Client: Which surface of the target does the binder cover?

Consultant: A run of strands and their neighboring loops on [ribosomal protein bS18]-alanine N-acetyltransferase from Candidatus Cloacimonadota. All structures and binding outcomes here are computed, not measured.

Client: The target sequence is: MRVIRLMQDSDLDEVIRIENQVFHPPWPKEAFMEAPCTYSWVICEDEVLQGYIVYHTVLDEGVILNFAIDPKFQHQGLGTYLLKETLNYLIDNGIQMFFLDVRTSNMVAQDLYKKFDFHPIGKRKNYYSEPIEDAIVMVKYIDERNNENI

The starting binder, a 93-residue minibinder, is: MIDLDGYKISEERFKELFKEARKAGFKGSEEEFLEKLKEGAEDENENVEFFGDDEDAEDFSELREKLREERGKKPSLLKLFMYAVFGDFPEPR

This is the structural model for those sequences.
């Protein structure tokens, strides 16, 4: 059974294992610990943790801070499903704009975000390290009053 | 209107943001919070290059202009908030 649920402390060892495989440098463990204005979800199947997404929210804005699928479970639509369900939850809870930063070289993630109507609006020079690389800044705008015009 | 180095917010929206900062653990005064937001905005303006629109569809150009009208030159208040309240977090992924 595939389940999306809030991240719990018991998930952190597996989250960190995936983080270390996927990102350089990885977030430290404390970055995943519960905090105000943060929504952290995991996607699991049969008690196996397959991925996670972390948002920060304030007022009507949200930012995707971290988003990963375990490499051994990629190519199954898990990233699309996790992103879809978590965005819908936050939209239903009043978020009207989403922002993110993504490496210029990460075309897979950029293509996924574009399918969800994120649009590039700028670059942050030398924002990432290991290696040094620019970030693309992307935005998704939700206008409930003008839904017909998207 | 409060000007954060080109990013504009109403006094009402700023007060809402300060309430959220207090909930999130910010311990300084309202004036200290405002100063932190300005510092973040100055850093953002030095390090972010906004795209020209010659590469994008018209609806993207319209969205970008709407953001400028509502937010000034800077598209996201949340980055400034995170800096002011939480300090340094690891790079977003």
């Amino acid at each position: 059974m595939r389940v999306i649920r809030l991240m719990q402390d018991s998930d952190l060892d597996e989250v960190i294992r995936i983080e270390n495989q996927v990102f350089h440098p990885p977030w430290p463990k404390e970055a995943f610990m519960e905090a105000p204005c943060t929504y952290s979800w995991v996607i699991c199947e049969d008690e196996v943790l397959q991925g996670y997404i972390v948002y920060h929210t304030v007022l009507d804005e949200g930012v995707i801070l971290n988003f990963a699928i375990d490499p051994k479970f990629q190519h199954q639509g898990l990233g699309t499903y996790l992103l879809k369900e978590t965005l819908n939850y936050l939209i239903d809870n009043g978020i009207q704009m989403f922002f993110l930063d993504v490496r210029t070289s990460n075309m897979v993630a950029q293509d996924l975000y574009k399918k969800f109507d994120f649009h590039p609006i700028g670059k942050r020079k030398n924002y990432y390290s290991e290696p040094i690389e620019d970030a693309i800044v992307m935005v998704k705008y939700i206008d409930e009053r003008n839904n017909e015009n998207i | 209107m409060i000007d954060l180095d080109g990013y504009k917010i109403s006094e009402e929206r700023f007060k809402e943001l300060f309430k959220e900062a207090r909930k999130a653990g910010f311990k300084g005064s309202e004036e200290e919070f405002l100063e932190k937001l300005k510092e973040g905005a100055e850093d953002e303006n030095e390090n972010v290059e906004f795209f020209g629109d010659d590469e994008d569809a018209e609806d993207f150009s319209e969205l970008r202009e709407k953001l400028r009208e509502e937010r000034g030159k800077k598209p996201s208040l949340l980055k400034l908030f995170m800096y002011a309240v939480f300090g340094d977090f690891p790079e977003p992924r």

Each variant puts swaps into the parent, the best binder so far. Does K74L+P92I strengthen or weaken the complex?

Consultant: It is predicted to strengthen it, so this becomes the parent. Both sit in loops. L74 brushes target F99 and I121, where lysine had no steady contact. I92 keeps target L65 and adds backbone hydrogen bonds to Y127 and Y128, perhaps helped by shedding proline's constraints. Either swap could be responsible.

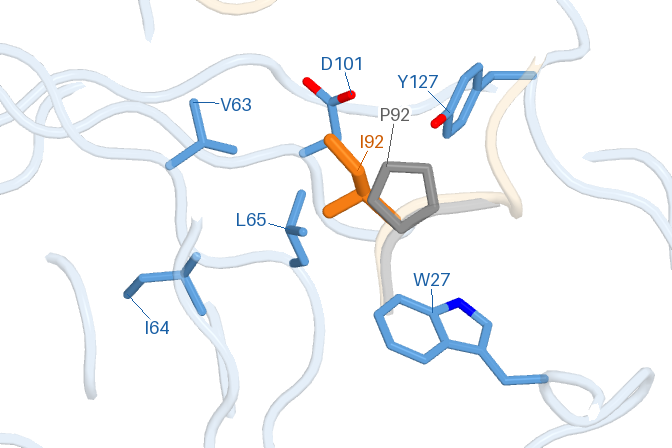
P92I near target L65, D101 and Y127, with the old side chain gray, the new orange and target residues blue. Dashes in these pictures mark polar contacts in a single prediction; the description keeps to bonds found in a majority of the models.

Client: What does R13K+K79E+R93Y do to affinity?

Consultant: It reduces predicted affinity, and the parent stays. In helix 1, K13 keeps the salt bridge to target D60 but loses E61. E79 pairs with target R124 but sits near the like-charged D101. At the binder's tip, Y93 gives up arginine's contacts with target F23, P25 and N66.

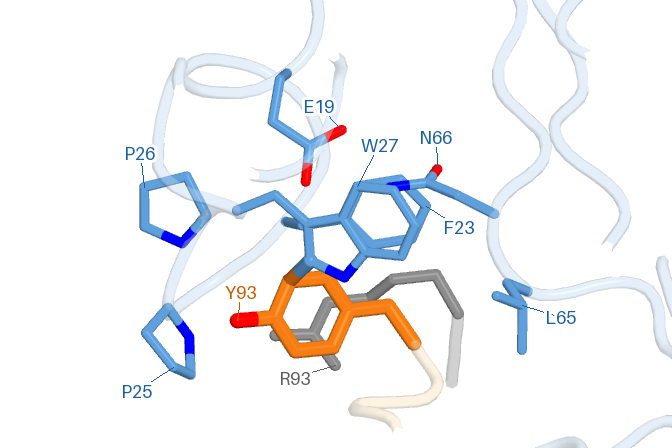
R93Y near target F23, P25, W27 and N66.

Client: Does K23I+E91W+R93F make the binder less effective?

Consultant: No, about equally effective in the model, so it is not adopted. I23 has no steady contact. W91 lies against target W27, P28 and A31, while F93 leaves arginine's site for a backbone hydrogen bond to Y127. The new packing may offset that loss.

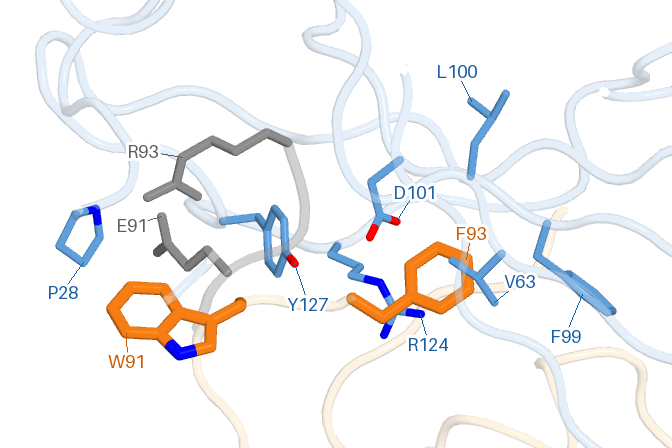
R93F and E91W near target P28, D101 and Y127, with the old binder laid onto the new pose.

Client: Will the target be bound less tightly after L78V+K79I?

Consultant: No, more tightly by prediction, and both helix 4 swaps are kept. V78 covers much the same target strands as leucine. I79 trades a salt bridge with target D101 for packing on V63 and removes a positive charge beside R124. A nonpolar residue plausibly suits that mixed-charge spot.

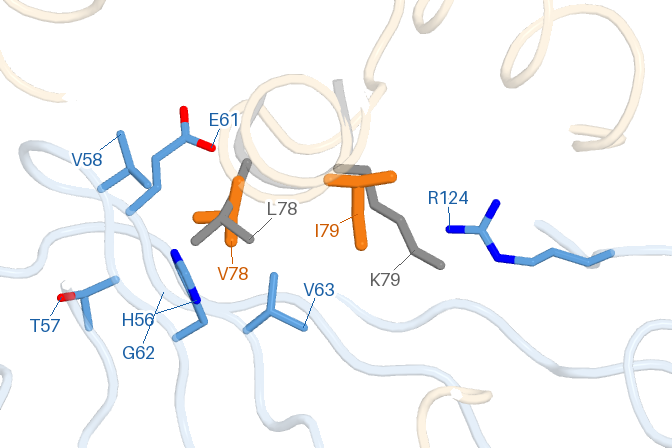
L78V and K79I near target V58, V63 and R124.

Client: Is the complex stronger or weaker with F50P+S61K+L63I+M82H?

Consultant: Stronger, as modelled, making this the parent. The contacts don't explain it: P50 and H82 only graze target I121 and H56, where their predecessors packed. In helix 3, K61 has no steady contact and I63 still rests on target Y141.

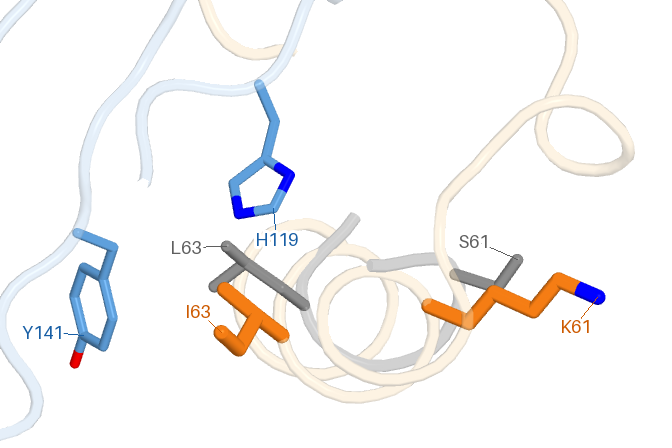
L63I and S61K near target H119 and Y141.

Client: How does affinity respond to E42K+F51L+P75L?

Consultant: Predicted affinity rises, and all three carry forward. Loop residue L51 keeps phenylalanine's backbone hydrogen bond to target I121 and its packing along P120 to K123, losing I136. K42 has no steady contact and L75 only skims target E61 and F99, so the cause is unclear.

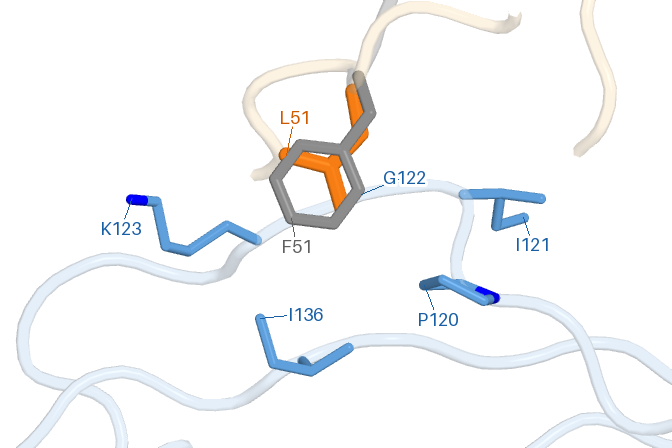
F51L near target P120, I121, K123 and I136.

Client: Is the binder less effective with Y7R+L77F+R93E?

Consultant: Yes, far less by prediction, so the parent stays. R7 gains a salt bridge to target E61 as binder R13 loses its own, and F77 keeps leucine's contacts. E93 loses the hydrogen bond to target P25 and puts negative charge near E19, a plausible source of repulsion.

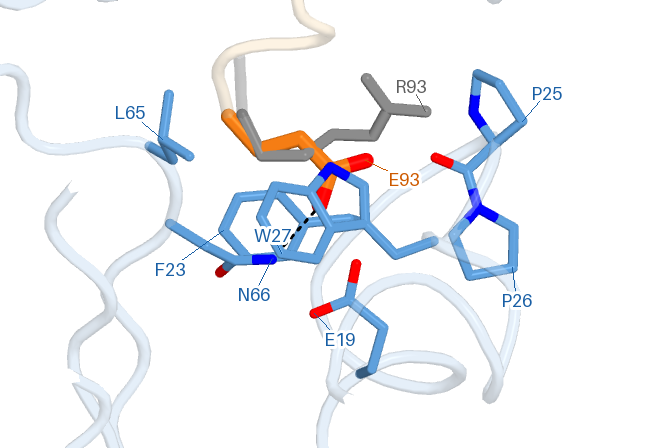
R93E near target E19, P25 and W27.

Client: Does L74A+F81I loosen binding?

Consultant: Yes, modelled binding is far looser, and it is dropped. L74 has settled against target M97, F99 and I121, a hydrophobic patch that alanine seems too short to fill. I81 still meets target V58. Elsewhere, binder F60 loses target I121 and V139, and L51 loses its backbone bond.

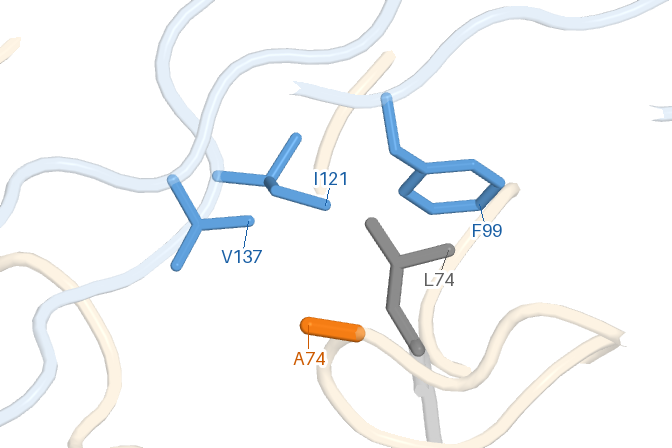
L74A near target F99, I121 and V137, with the old binder laid onto the new pose.

Client: Does E12D+R13E+E44R strengthen or weaken the complex?

Consultant: It weakens the predicted complex greatly and is set aside. D12 has no steady contact, but the charge reversals probably matter. E13 forfeits salt bridges to target D60 and E61, and R44, in helix 2, faces target R124 with like charge where glutamate paired with it.

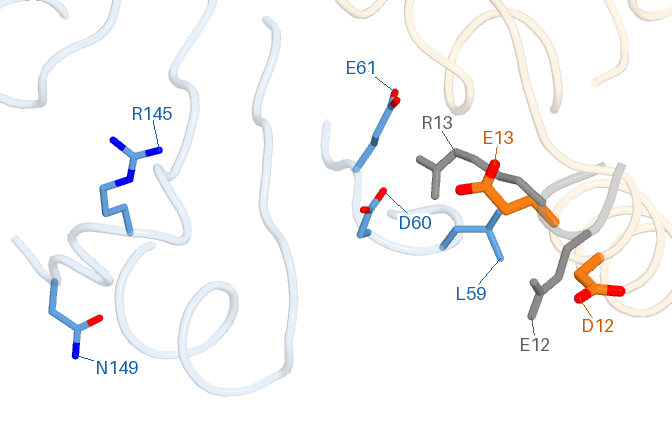
R13E and E12D near target L59, D60 and E61.

Client: What happens to affinity with L17F+L51M+E70K+L77F?

Consultant: Computed affinity stays about level, as does the choice of parent. F17 adds target V58, F77 loses L59, and K70 has no steady contact. M51 lets go of target K123 but keeps the backbone bond to I121.

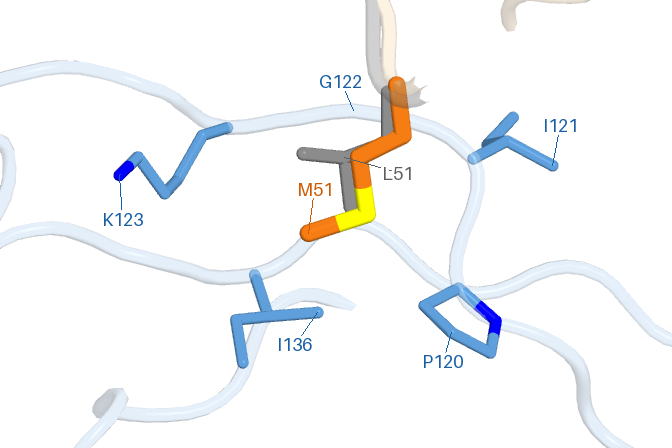
L51M near target P120, I121 and K123.

Client: Does P50A+L51M make the binder less effective?

Consultant: No, it is expected to be about as effective, and the parent stays. A50 grazes target I121 and G122 as proline does, and M51 again keeps its backbone bond. These loop side chains appear to allow some freedom.

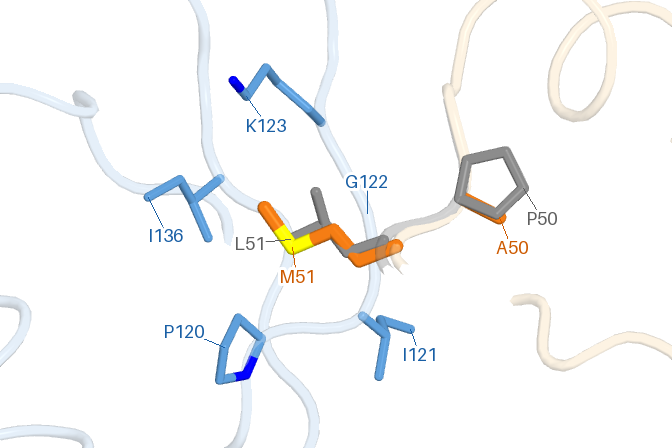
L51M and P50A near target P120, I121 and G122.

Client: Will binding be less tight after E44D+V48S+F60Y+R93K?

Consultant: Yes, far less tight in the prediction, so it is discarded. D44 and K93 retain their predecessors' contacts. However, loop residue S48 loses target G122, and Y60, in helix 3, loses I121 and V139. Hydroxyls may suit these packing sites poorly, though no swap is isolated.

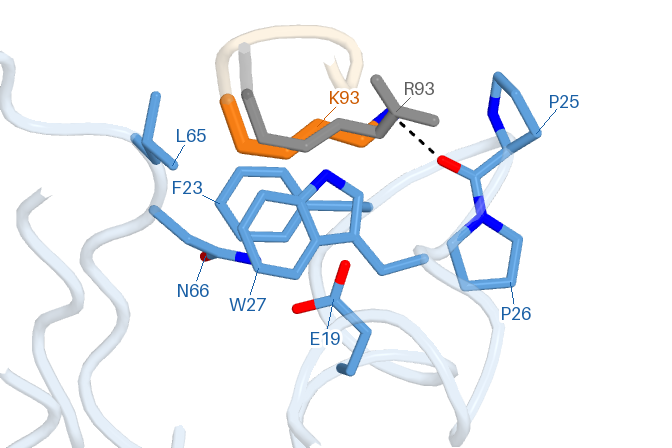
R93K near target F23, P25, W27 and N66.

Client: Does E20T+E44D make the complex stronger or weaker?

Consultant: Weaker, as computed, and it is not kept. T20, like glutamate, only brushes target C37 and L59. D44 loses the salt bridge to target R124, and binder L51 loses its backbone bond. Aspartate makes that bridge in the previous variant, so its shorter reach may be marginal rather than inadequate.

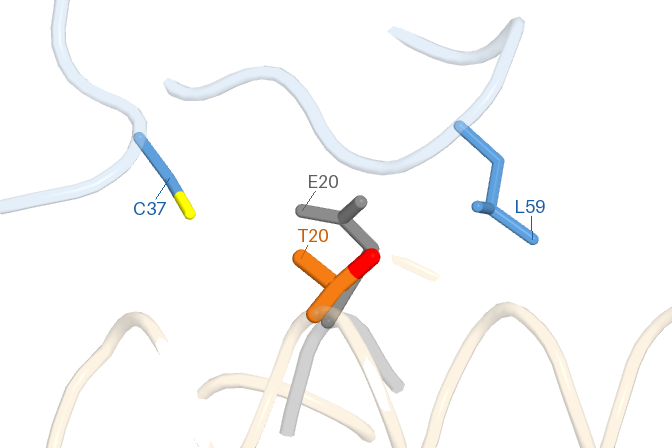
E20T near target C37 and L59.

Client: What does L67F+E91Y+I92Y do to affinity?

Consultant: Predicted affinity falls sharply, and the parent stays. In helix 3, F67 moves from target M97 and Y141 to F99 and I121, while binder F60 loses I121 and V139, suggesting crowding. Y91 and Y92 still pack but lose backbone hydrogen bonds to target W27 and Y127.

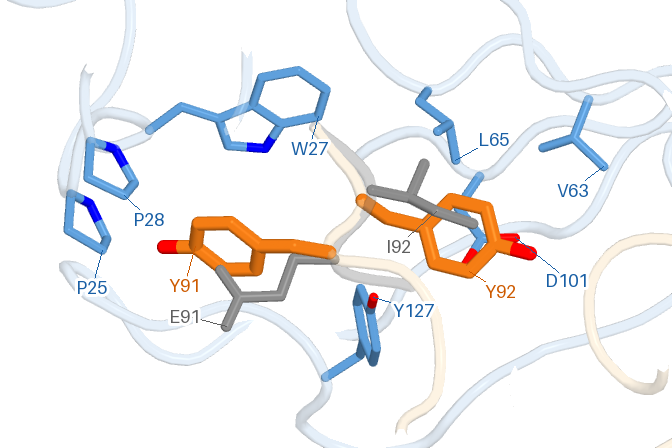
I92Y and E91Y near target W27, L65 and Y127.

Client: Is the binder less effective after L51Y+L75Y+F81L?

Consultant: Yes, far less in the model, so these are dropped. Y51 keeps leucine's contacts and adds target I136, Y75 grazes F99, and L81 still meets V58. That explains little, though binder F60 again loses target I121 and V139, and I63 loses Y141.

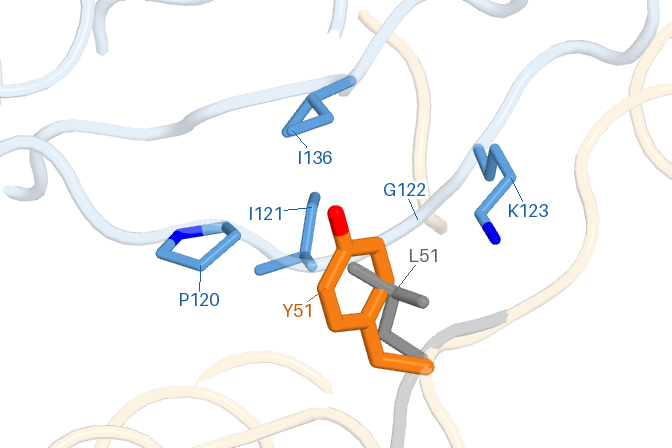
L51Y near target P120, I121 and I136.

Client: Is the target held less tightly with L51S+A57T?

Consultant: No, about as tightly by prediction, and the parent stays. S51 packs less but keeps the backbone bond to target I121 and adds a hydrogen bond to the G122 backbone. T57, like alanine, skims target H119. Bulk at 51 seems dispensable.

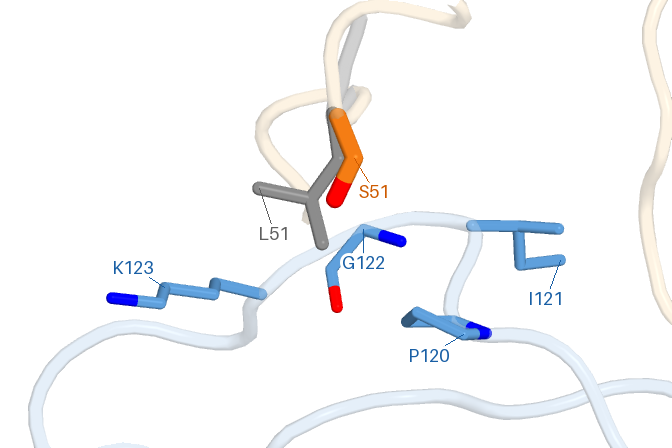
L51S near target I121 and G122.

Client: Does A41V+D43E+A57S strengthen or weaken the complex?

Consultant: It strengthens the modelled complex and becomes the parent. The contacts offer no reason: positions 41 and 43, in helix 2, have no steady target contact before or after, and loop residue S57 only brushes target H119.

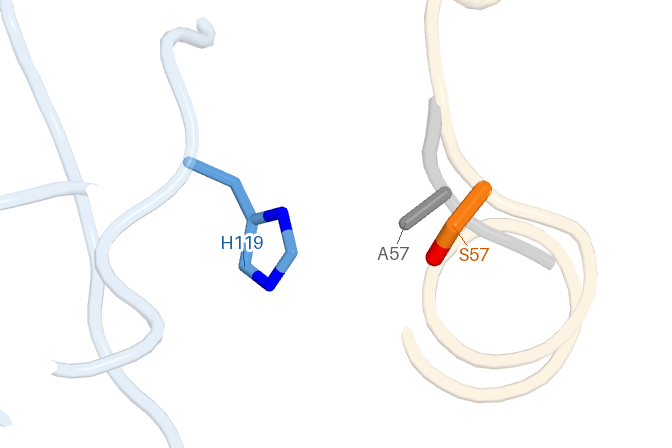
A57S near target H119.

Client: How does S76A+F81L affect affinity?

Consultant: Expected affinity drops steeply, so the parent stays. A76 and L81 still meet target F99 and V58, but binder L77 loses target L59, and V78 loses E61 and G62. The swaps may unseat the start of helix 4.

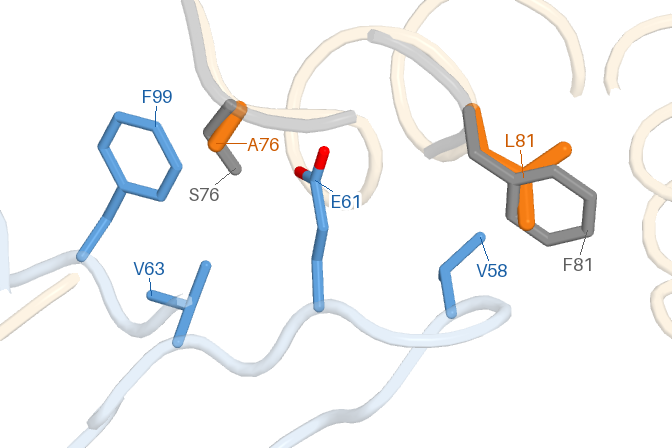
S76A and F81L near target V58, E61 and F99.

Client: Which design is best overall?

Consultant: The parent ending with A41V+D43E+A57S, predicted to bind far better than the start, with a confidently modelled interface: MIDLDGYKISEERFKELFKEARKAGFKGSEEEFLEKLKEGVKEENENVEPLGDDEDSEDFKEIREKLREERGKLLSLVILFHYAVFGDFPEIR

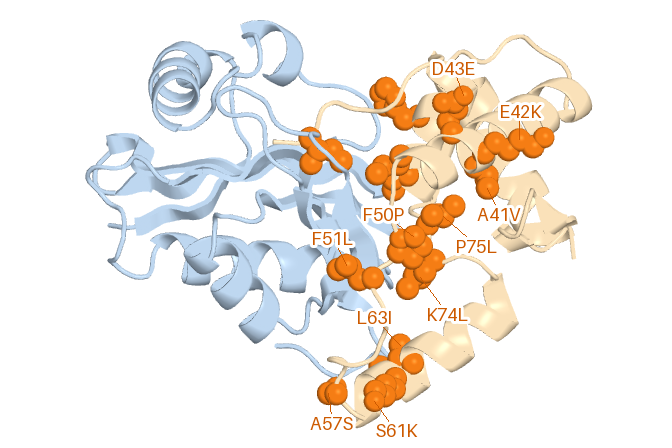
The final complex, target pale blue and binder pale orange, with side chains that differ from the start as orange spheres.

Client: So what does this target want from a binder?

Consultant: The predictions favor a hydrophobic core: binder F60, I63, L67 and L74 over target M97, F99, I121, V139 and Y141, with V78 and F81 around target V58 and a nonpolar residue at 79. Around it they favor complementary charges, binder R13 and R71 toward target D60 or E61, and E44 toward target R124.

Binder 49 and 51 pair their backbones with the target strand at K123 and I121, and 51 accepts leucine, methionine or serine. At the tip, I92 meets target L65 and Y127, and R93 lies against F23 and W27, although phenylalanine there holds level alongside W91.

The predictions argue against reversing charges at 13, 44 or 93, shrinking L74, replacing F81 with an aliphatic residue, and anything that pulls F60 off target I121 and V139. Since swaps come in groups, each single-position preference remains an inference.